# A nanobody against a bacterial YlxR domain-containing protein

The target is a small bacterial protein containing a YlxR domain, and the sequence used here may be one domain of the full protein. The binder is a nanobody, a single antibody variable domain. All structures and outcomes described here are computed, and none has been measured in an experiment.

Target sequence: MSKGKKTPLRKCVVTQEMVPKQQLIRIVRNKEGEIFVDETGKKNGRGAYVKSDASVIETARQKNSLAQQLKANVTDDIYEQLLQIVQGKQNG

Starting nanobody: QLQLVESGGGLVQAGGSLRLSCTASGSTSRMGWFRQGPGKEREFVAVILIRSGATYYVDSVKGRFTISRDNAKNTLYLQMNSLKSEDTAVYYCAAIGPGDPQRYYWGKGTRVTVSS

Backbone model:
């Protein structure tokens, strides 16, 4: 975890904690209403951030936090993609 | 309505093992275990994705707990080894059923008590 004062902070939609952006995954709803996982941070649209942590991601699913923030249904495929990103970091 | 029936809880000494079971009354896409310790919020323990078979765990149980599922029996298991007093909780089976993919259905829970 970086202690640097230069790292931008964002709020996790689940924990409400302000954390460095590198510890978060962005999910975006574009203007067509489609939901994507945004690993680059450059996709246009309404965004929500969640900690890159399996427990937080499962809590988001339990509380429907992403759908509430994005005002759209969030499919199981999105949650599976989020978990796969976390698993990739664990394997590294 | 999806119904979940847990079993296998009990009193066990630290260092011991227990195996929890949960049988679902219908189809599921995701099953998992959550737990609630005294005075704490319910926390995630483990999940298995039915389609891929992928498993995920909270860090505090990795290497000690193993989640698995018997698809033919629609039954979820949690093998808990090297139990610690901090594992004391009511353990809830949770599953996603047909209909709303965002709603977990919950069992009534099974109590696990780990004594020194």

Residues are numbered sequentially along each chain, without an antibody numbering scheme.

The site is mostly helical and rich in charge. One stretch of the target presents A54, S55, E58, R61 and Q62, while another runs from the loop residue V74 into a helix carrying D76, E80, L83 and Q87. The starting nanobody meets this surface with its binding loops, CDR1, CDR2 and CDR3, and with the framework residues F44, V47 and W106. Each round makes one replacement in the running best and is judged against that design.

## Side chains facing the target helices

Round 1 makes Y104K in the nanobody's CDR3, and the predicted effect is negative. The tyrosine hydrogen-bonds to target E58 and lies against target Q62. Lysine might seem a natural partner for a glutamate, yet the variant cannot be placed on the target with confidence. A flexible, charged chain is apparently a poor substitute for a ring that holds its hydroxyl in position.

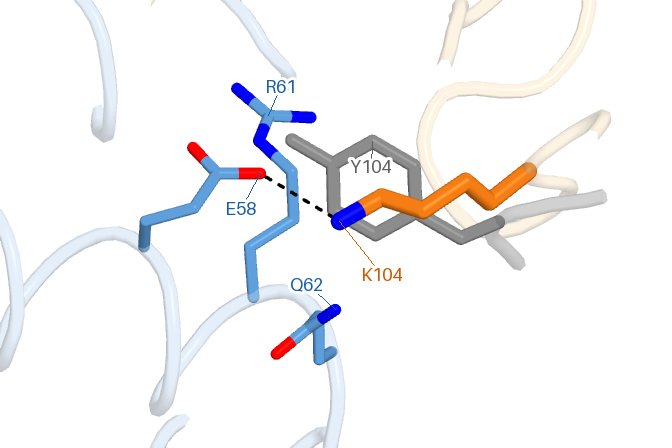
Y104K near target E58, R61 and Q62, with the old side chain in gray, the new one in orange and target residues in blue. Throughout, dashed lines are the polar contacts of just the one model drawn; only those that persist from model to model count as bonds in the text.

In round 2, R30M in CDR1 is expected to hurt. The arginine forms salt bridges with target E58 and D76, although it also sits near the like charge of target R61. Methionine removes that possible repulsion together with the salt bridges, and no reliable arrangement of the complex emerges. The attraction to the acids probably outweighs the cost of the nearby positive charge.

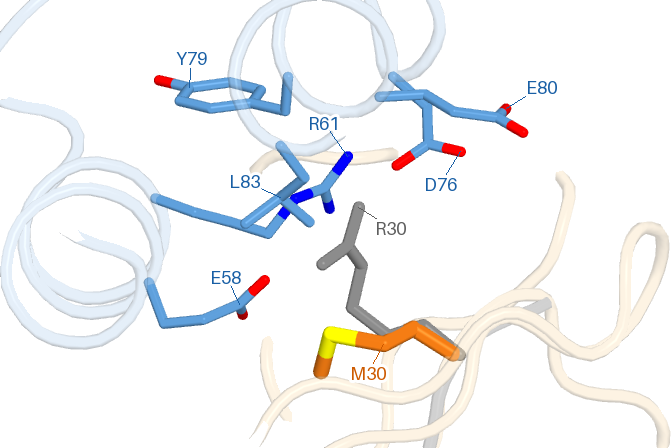
R30M, with the variant laid onto the earlier pose, among target E58, R61, D76 and E80.

Round 3 tries Y56Q, at the far edge of CDR2, with a negative predicted effect. The tyrosine rests against target L83 and Q87, whereas the glutamine variant has no dependable docking geometry. Glutamine can form hydrogen bonds, but it lacks the broad ring that likely suits the nonpolar leucine. The starting design remains the running best.

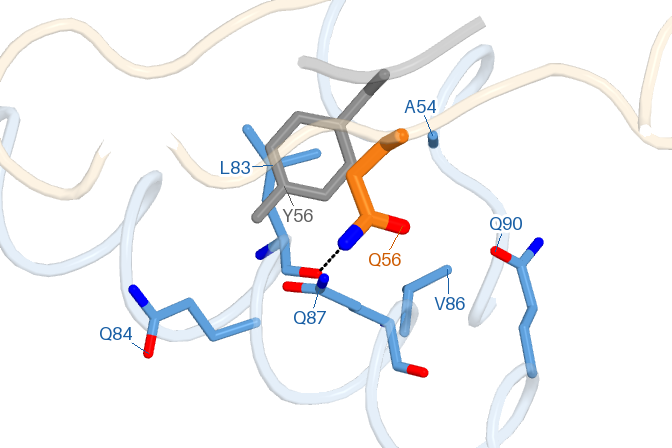
Y56Q beside target L83, Q84, V86 and Q87.

## CDR2 and target E80

Round 4 introduces A54N in the nanobody's CDR2, and the predicted effect is positive. The alanine has no lasting contact with the target, while the longer asparagine donates a hydrogen bond to target E80. Nanobody S52 also gains a hydrogen bond to that glutamate, so the benefit plausibly comes from gathering donors around its carboxylate. A54N is carried forward in the running best.

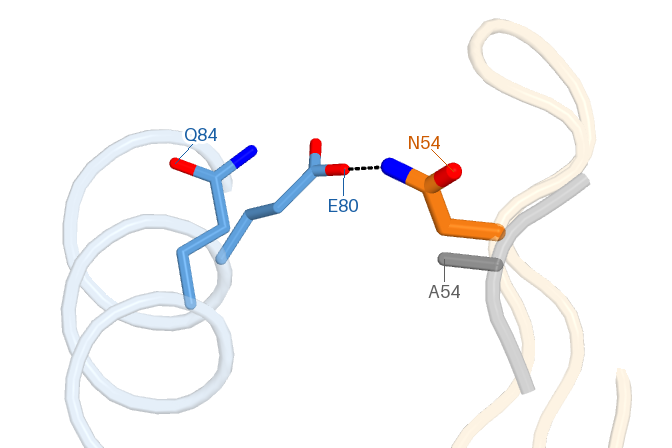
A54N with target E80 and Q84.

S52P, made in the same loop in round 5, is expected to hurt badly. The serine hydrogen-bonds to target E80, and with proline in its place the position of the nanobody becomes uncertain. Proline has neither a hydroxyl nor a backbone NH to donate, and its ring restricts the backbone. Either the lost bond or a distorted turn could be responsible.

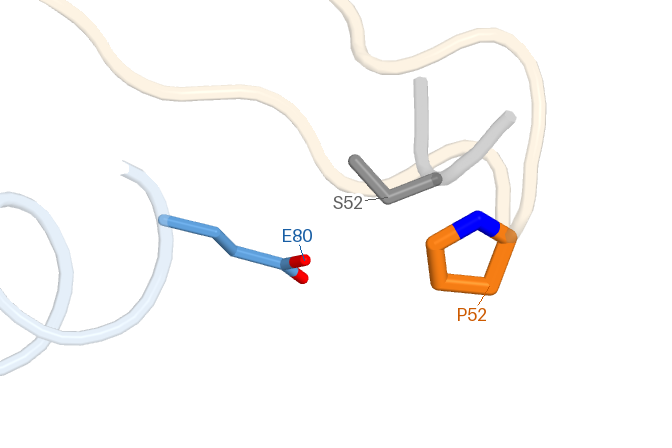
S52P next to target E80.

## CDR3, target E58 and the V74 loop

For Q102P in CDR3, round 6 gives a negative predicted effect. The glutamine hydrogen-bonds to the backbone of target V74, whereas proline only grazes target R61 and D76.

The change spreads across the interface. Nanobody F34 and L49 gain packing against target Q62 and L83, respectively, and nanobody N54 gains a hydrogen bond to target Q87. Hydrogen bonds are lost between nanobody S52 and target E80, the nanobody P101 backbone and target R61, and nanobody Y104 and target E58. The new contacts seem not to repay those losses.

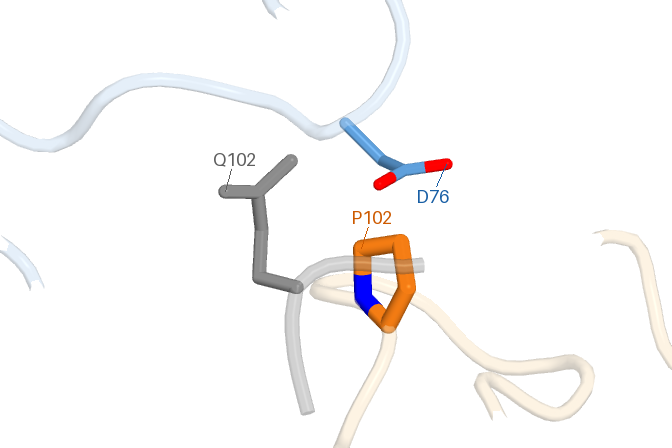
Q102P near target D76, with the old binder laid onto the new pose.

Round 7 makes Y104F, and the predicted effect is strongly negative. Phenylalanine retains a ring like the one lying against target Q62, but lacks the hydroxyl that bonds to target E58. That small deletion leaves no trustworthy model of the complex, which suggests that the hydroxyl is central to this tyrosine's role.

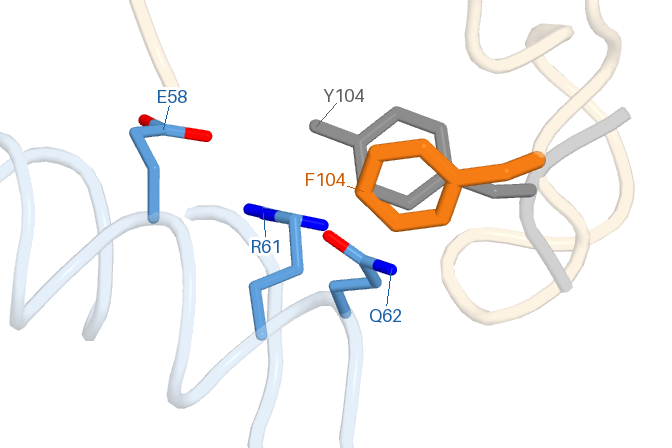
Y104F with target E58, R61 and Q62.

In round 8, Q102F is expected to make little difference. The hydrogen bond to the target V74 backbone gives way to packing against target V74, T75 and Y79. Burying an aromatic ring appears to compensate for the polar contact without bettering it, and the running best keeps its glutamine.

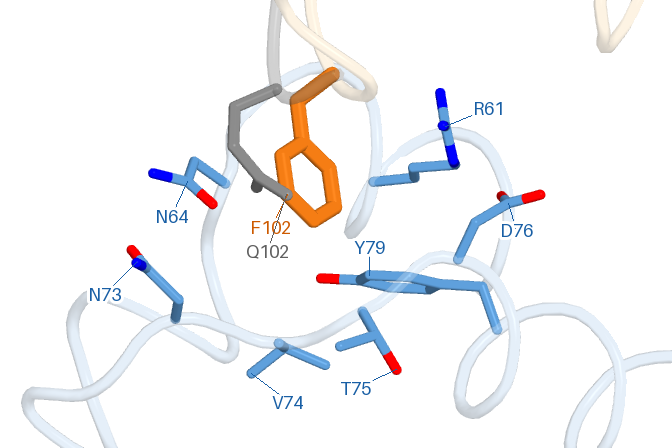
Q102F among target R61, N73, V74, T75, D76 and Y79.

## Around target D76

Round 9 repeats R30M, now on the design carrying A54N, and it is expected to hurt severely. Here the arginine lies against target R61, despite their shared charge, and still pairs with target E58 and D76. The methionine variant again has no secure placement. The added CDR2 hydrogen bonds do not seem able to stand in for these salt bridges.

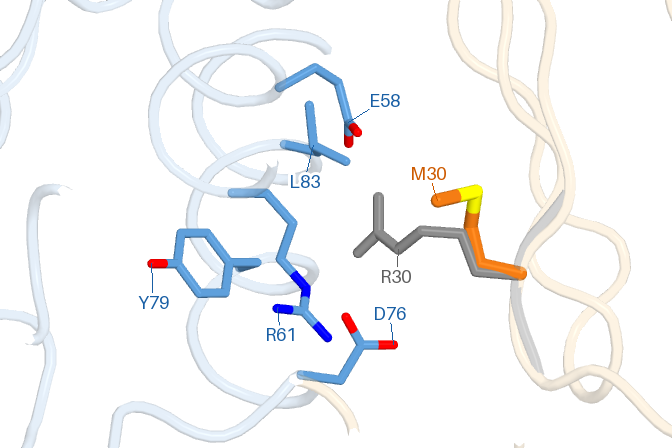
R30M, with the variant laid onto the earlier pose, near target E58, R61, D76 and Y79.

The predicted effect of L49R, a CDR2 replacement in round 10, is strongly negative. The leucine sits against target E80, so an arginine could in principle form a salt bridge there. Instead, the way the proteins meet becomes unclear. The long side chain may not fit, or its charge may be unwelcome near nanobody R30 and R51, but no contacts are available to decide.

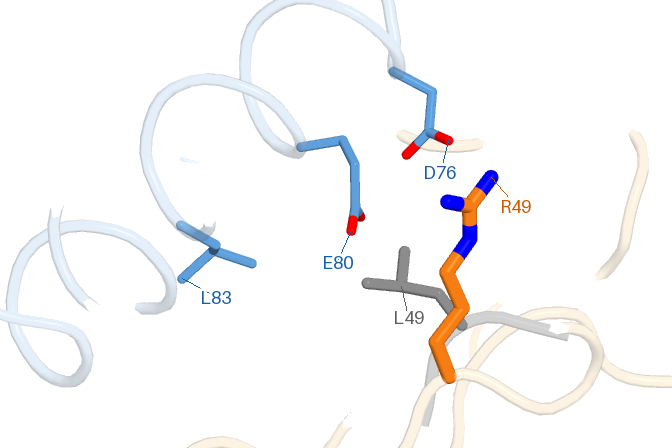
L49R facing target D76, E80 and L83.

Round 11 tries Q102Y, and the predicted effect is roughly neutral. Tyrosine gives up the hydrogen bond to target V74, lies along target N73 and V74, and makes a backbone hydrogen bond with target R61. As with phenylalanine, this part of the site seems to accept a ring as an even exchange. The replacement is not retained.

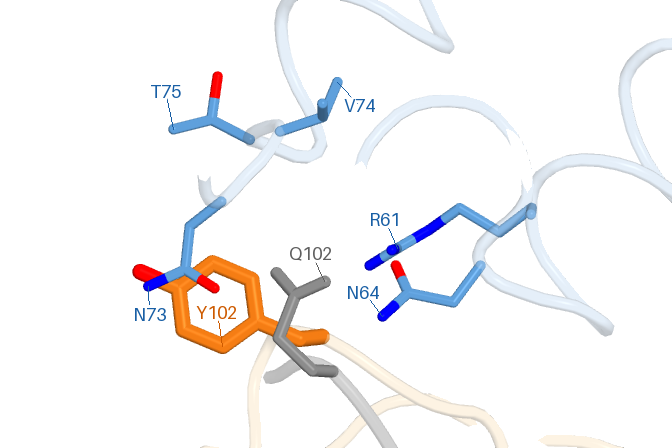
Q102Y alongside target R61, N64, N73, V74 and T75.

## The helical surfaces at target Q87 and Q62

N54Y, in round 12, is expected to hurt. It removes the CDR2 asparagine that hydrogen-bonds to target E80, and the resulting complex cannot be modelled with confidence. Tyrosine is also a donor, but its hydroxyl lies much farther from the backbone, so reach and bulk probably matter here.

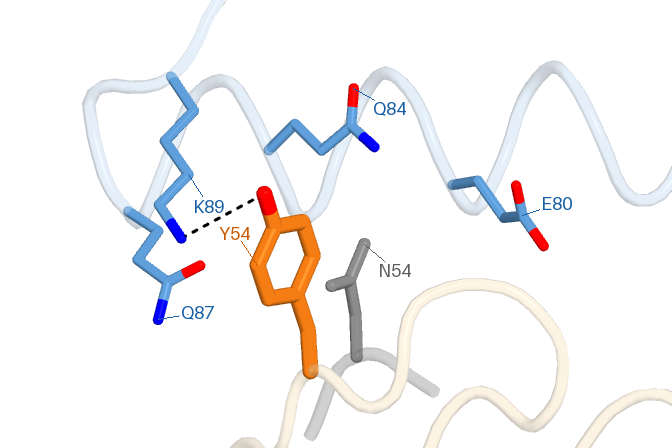
N54Y near target E80, Q84, Q87 and K89.

Round 13 makes Y56S, with a large negative predicted effect. Serine offers a hydroxyl but nothing like the ring that covers target L83 and Q87, and the nanobody's orientation is left in doubt. Together with Y56Q, this suggests that polarity alone is insufficient and that the position needs a broad packing surface.

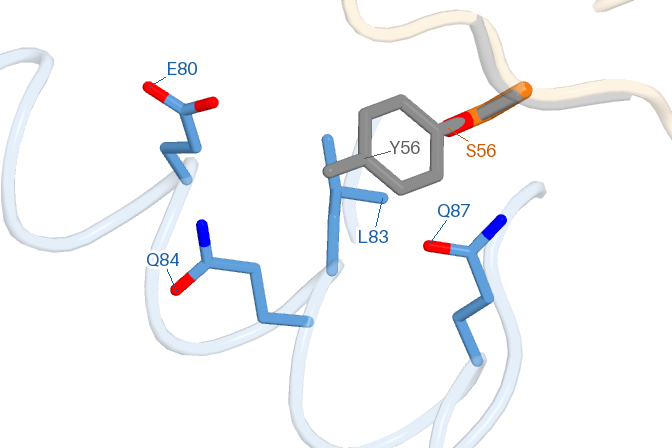
Y56S, with the variant laid onto the earlier pose, beside target E80, L83, Q84 and Q87.

In round 14, Y104R is expected to hurt greatly. Arginine could in principle pair with target E58 and lay its flat end against target Q62, taking over the tyrosine's contacts, but no convincing complex results. Since lysine, phenylalanine and arginine all fall short, the position appears to need the ring and the hydroxyl together.

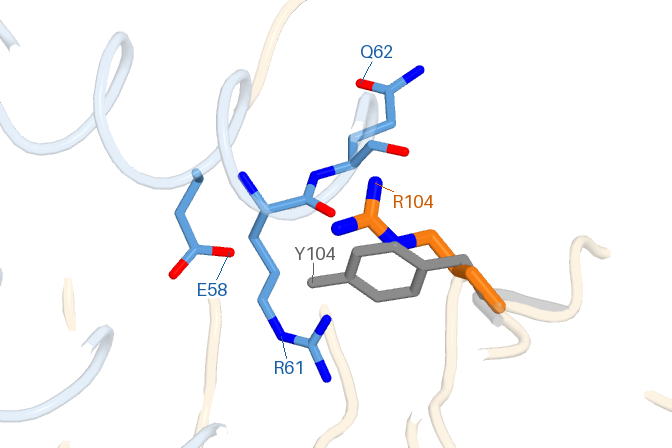
Y104R, with the variant laid onto the earlier pose, near target E58, R61 and Q62.

## From target E80 across to R61

Round 15 introduces L49N in CDR2, and the predicted effect is strongly positive. Leucine presents only hydrocarbon to target E80. Asparagine is similar in size and stays against the glutamate, but also hydrogen-bonds to it.

The surrounding contacts reorganize. Nanobody R30 trades its salt bridge with target E58 for one with target E80, nanobody Y56 gains a hydrogen bond to the same glutamate, and nanobody T55 gains a backbone hydrogen bond with target Q87. Nanobody S52 loses its bond to target E80. Set beside L49R, the result suggests that a compact, neutral donor satisfies the carboxylate while leaving room for neighbouring side chains to reach it. The running best now carries L49N/A54N.

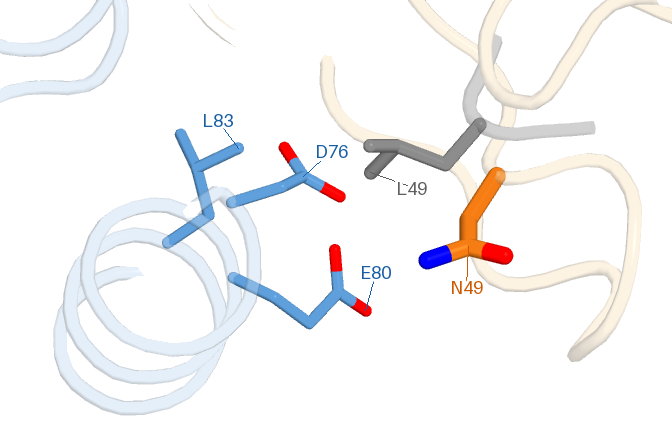
L49N facing target D76, E80 and L83.

R30Y, in round 16, is expected to hurt substantially. The arginine, still close to target R61, now bridges target D76 and E80, and the tyrosine variant finds no well-defined position on the target. Neither methionine nor tyrosine can form a salt bridge, which points to positive charge as the likely requirement.

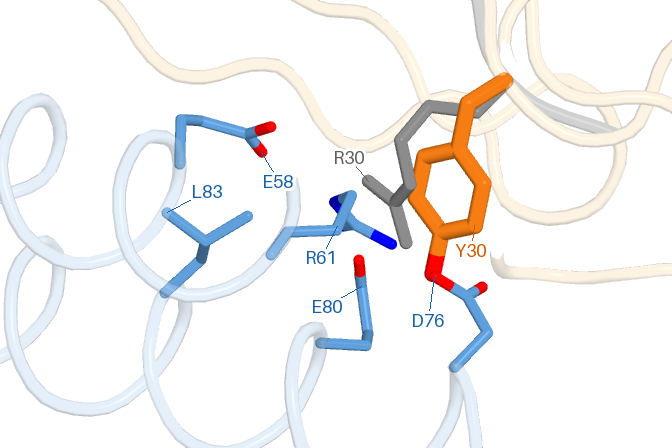
R30Y, with the variant laid onto the earlier pose, among target E58, R61, D76 and E80.

Round 17 makes P101T in CDR3, which is expected to help. The proline rests on target T75 and D76 and makes a backbone hydrogen bond with target R61, whereas threonine has no persistent target contact. Its own contacts therefore do not explain the gain. Next door, however, nanobody Q102 gains a hydrogen bond to target R61 and packing against target D76, so releasing the proline's constraint may let the loop settle more favorably. P101T joins the running best.

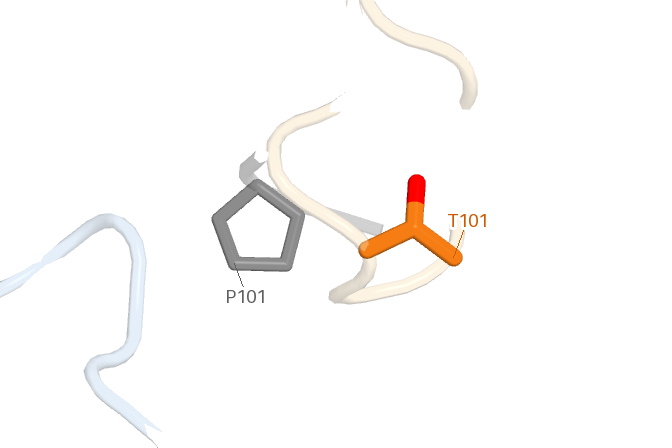
P101T, with the old binder laid onto the new pose and no target residue close enough to be drawn.

## The interface as a whole

The best design overall carries L49N/A54N/P101T. Relative to the starting nanobody, the predicted effect is strongly positive, and the interface is modelled with confidence.

Final nanobody: QLQLVESGGGLVQAGGSLRLSCTASGSTSRMGWFRQGPGKEREFVAVINIRSGNTYYVDSVKGRFTISRDNAKNTLYLQMNSLKSEDTAVYYCAAIGPGDTQRYYWGKGTRVTVSS

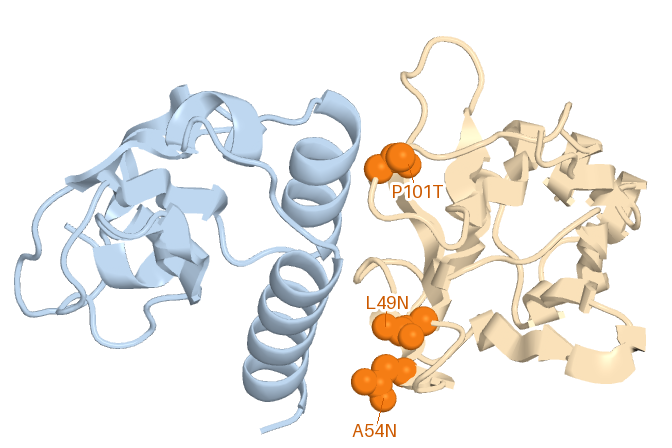
The whole final complex, with the target in pale blue, the binder in pale orange and the side chains of L49N/A54N/P101T as orange spheres.

The predictions favor a binder that surrounds target E80 with hydrogen-bond donors. Compact asparagines suit nanobody positions 49 and 54, while an arginine at 30 supplies positive charge to target D76 and E80. Tyrosines are favored on either side. Nanobody Y56 bonds to target E80 and covers target L83, Q84 and Q87, and nanobody Y104 bonds to target E58 while lying against target R61.

In CDR3, the predictions prefer threonine to proline at 101, apparently for an indirect reason. Position 102 accepts glutamine, phenylalanine or tyrosine about equally, at least in the design carrying only A54N. Nanobody F44 lies against target A54, S55 and E58, and nanobody D59 and K62 hydrogen-bond to target Q90, although no round tests their importance.

The replacements to avoid, on these predictions, are those that remove the charge at nanobody position 30, the ring at 56, or the combination of ring and hydroxyl at 104. Proline at 52 or 102 and a bulky tyrosine at 54 are also disfavored, as is added positive charge at 49 or 104 despite the neighbouring acids. At those acids, the predictions favor keeping the existing arginine at 30 and supporting it with neutral donors of suitable length.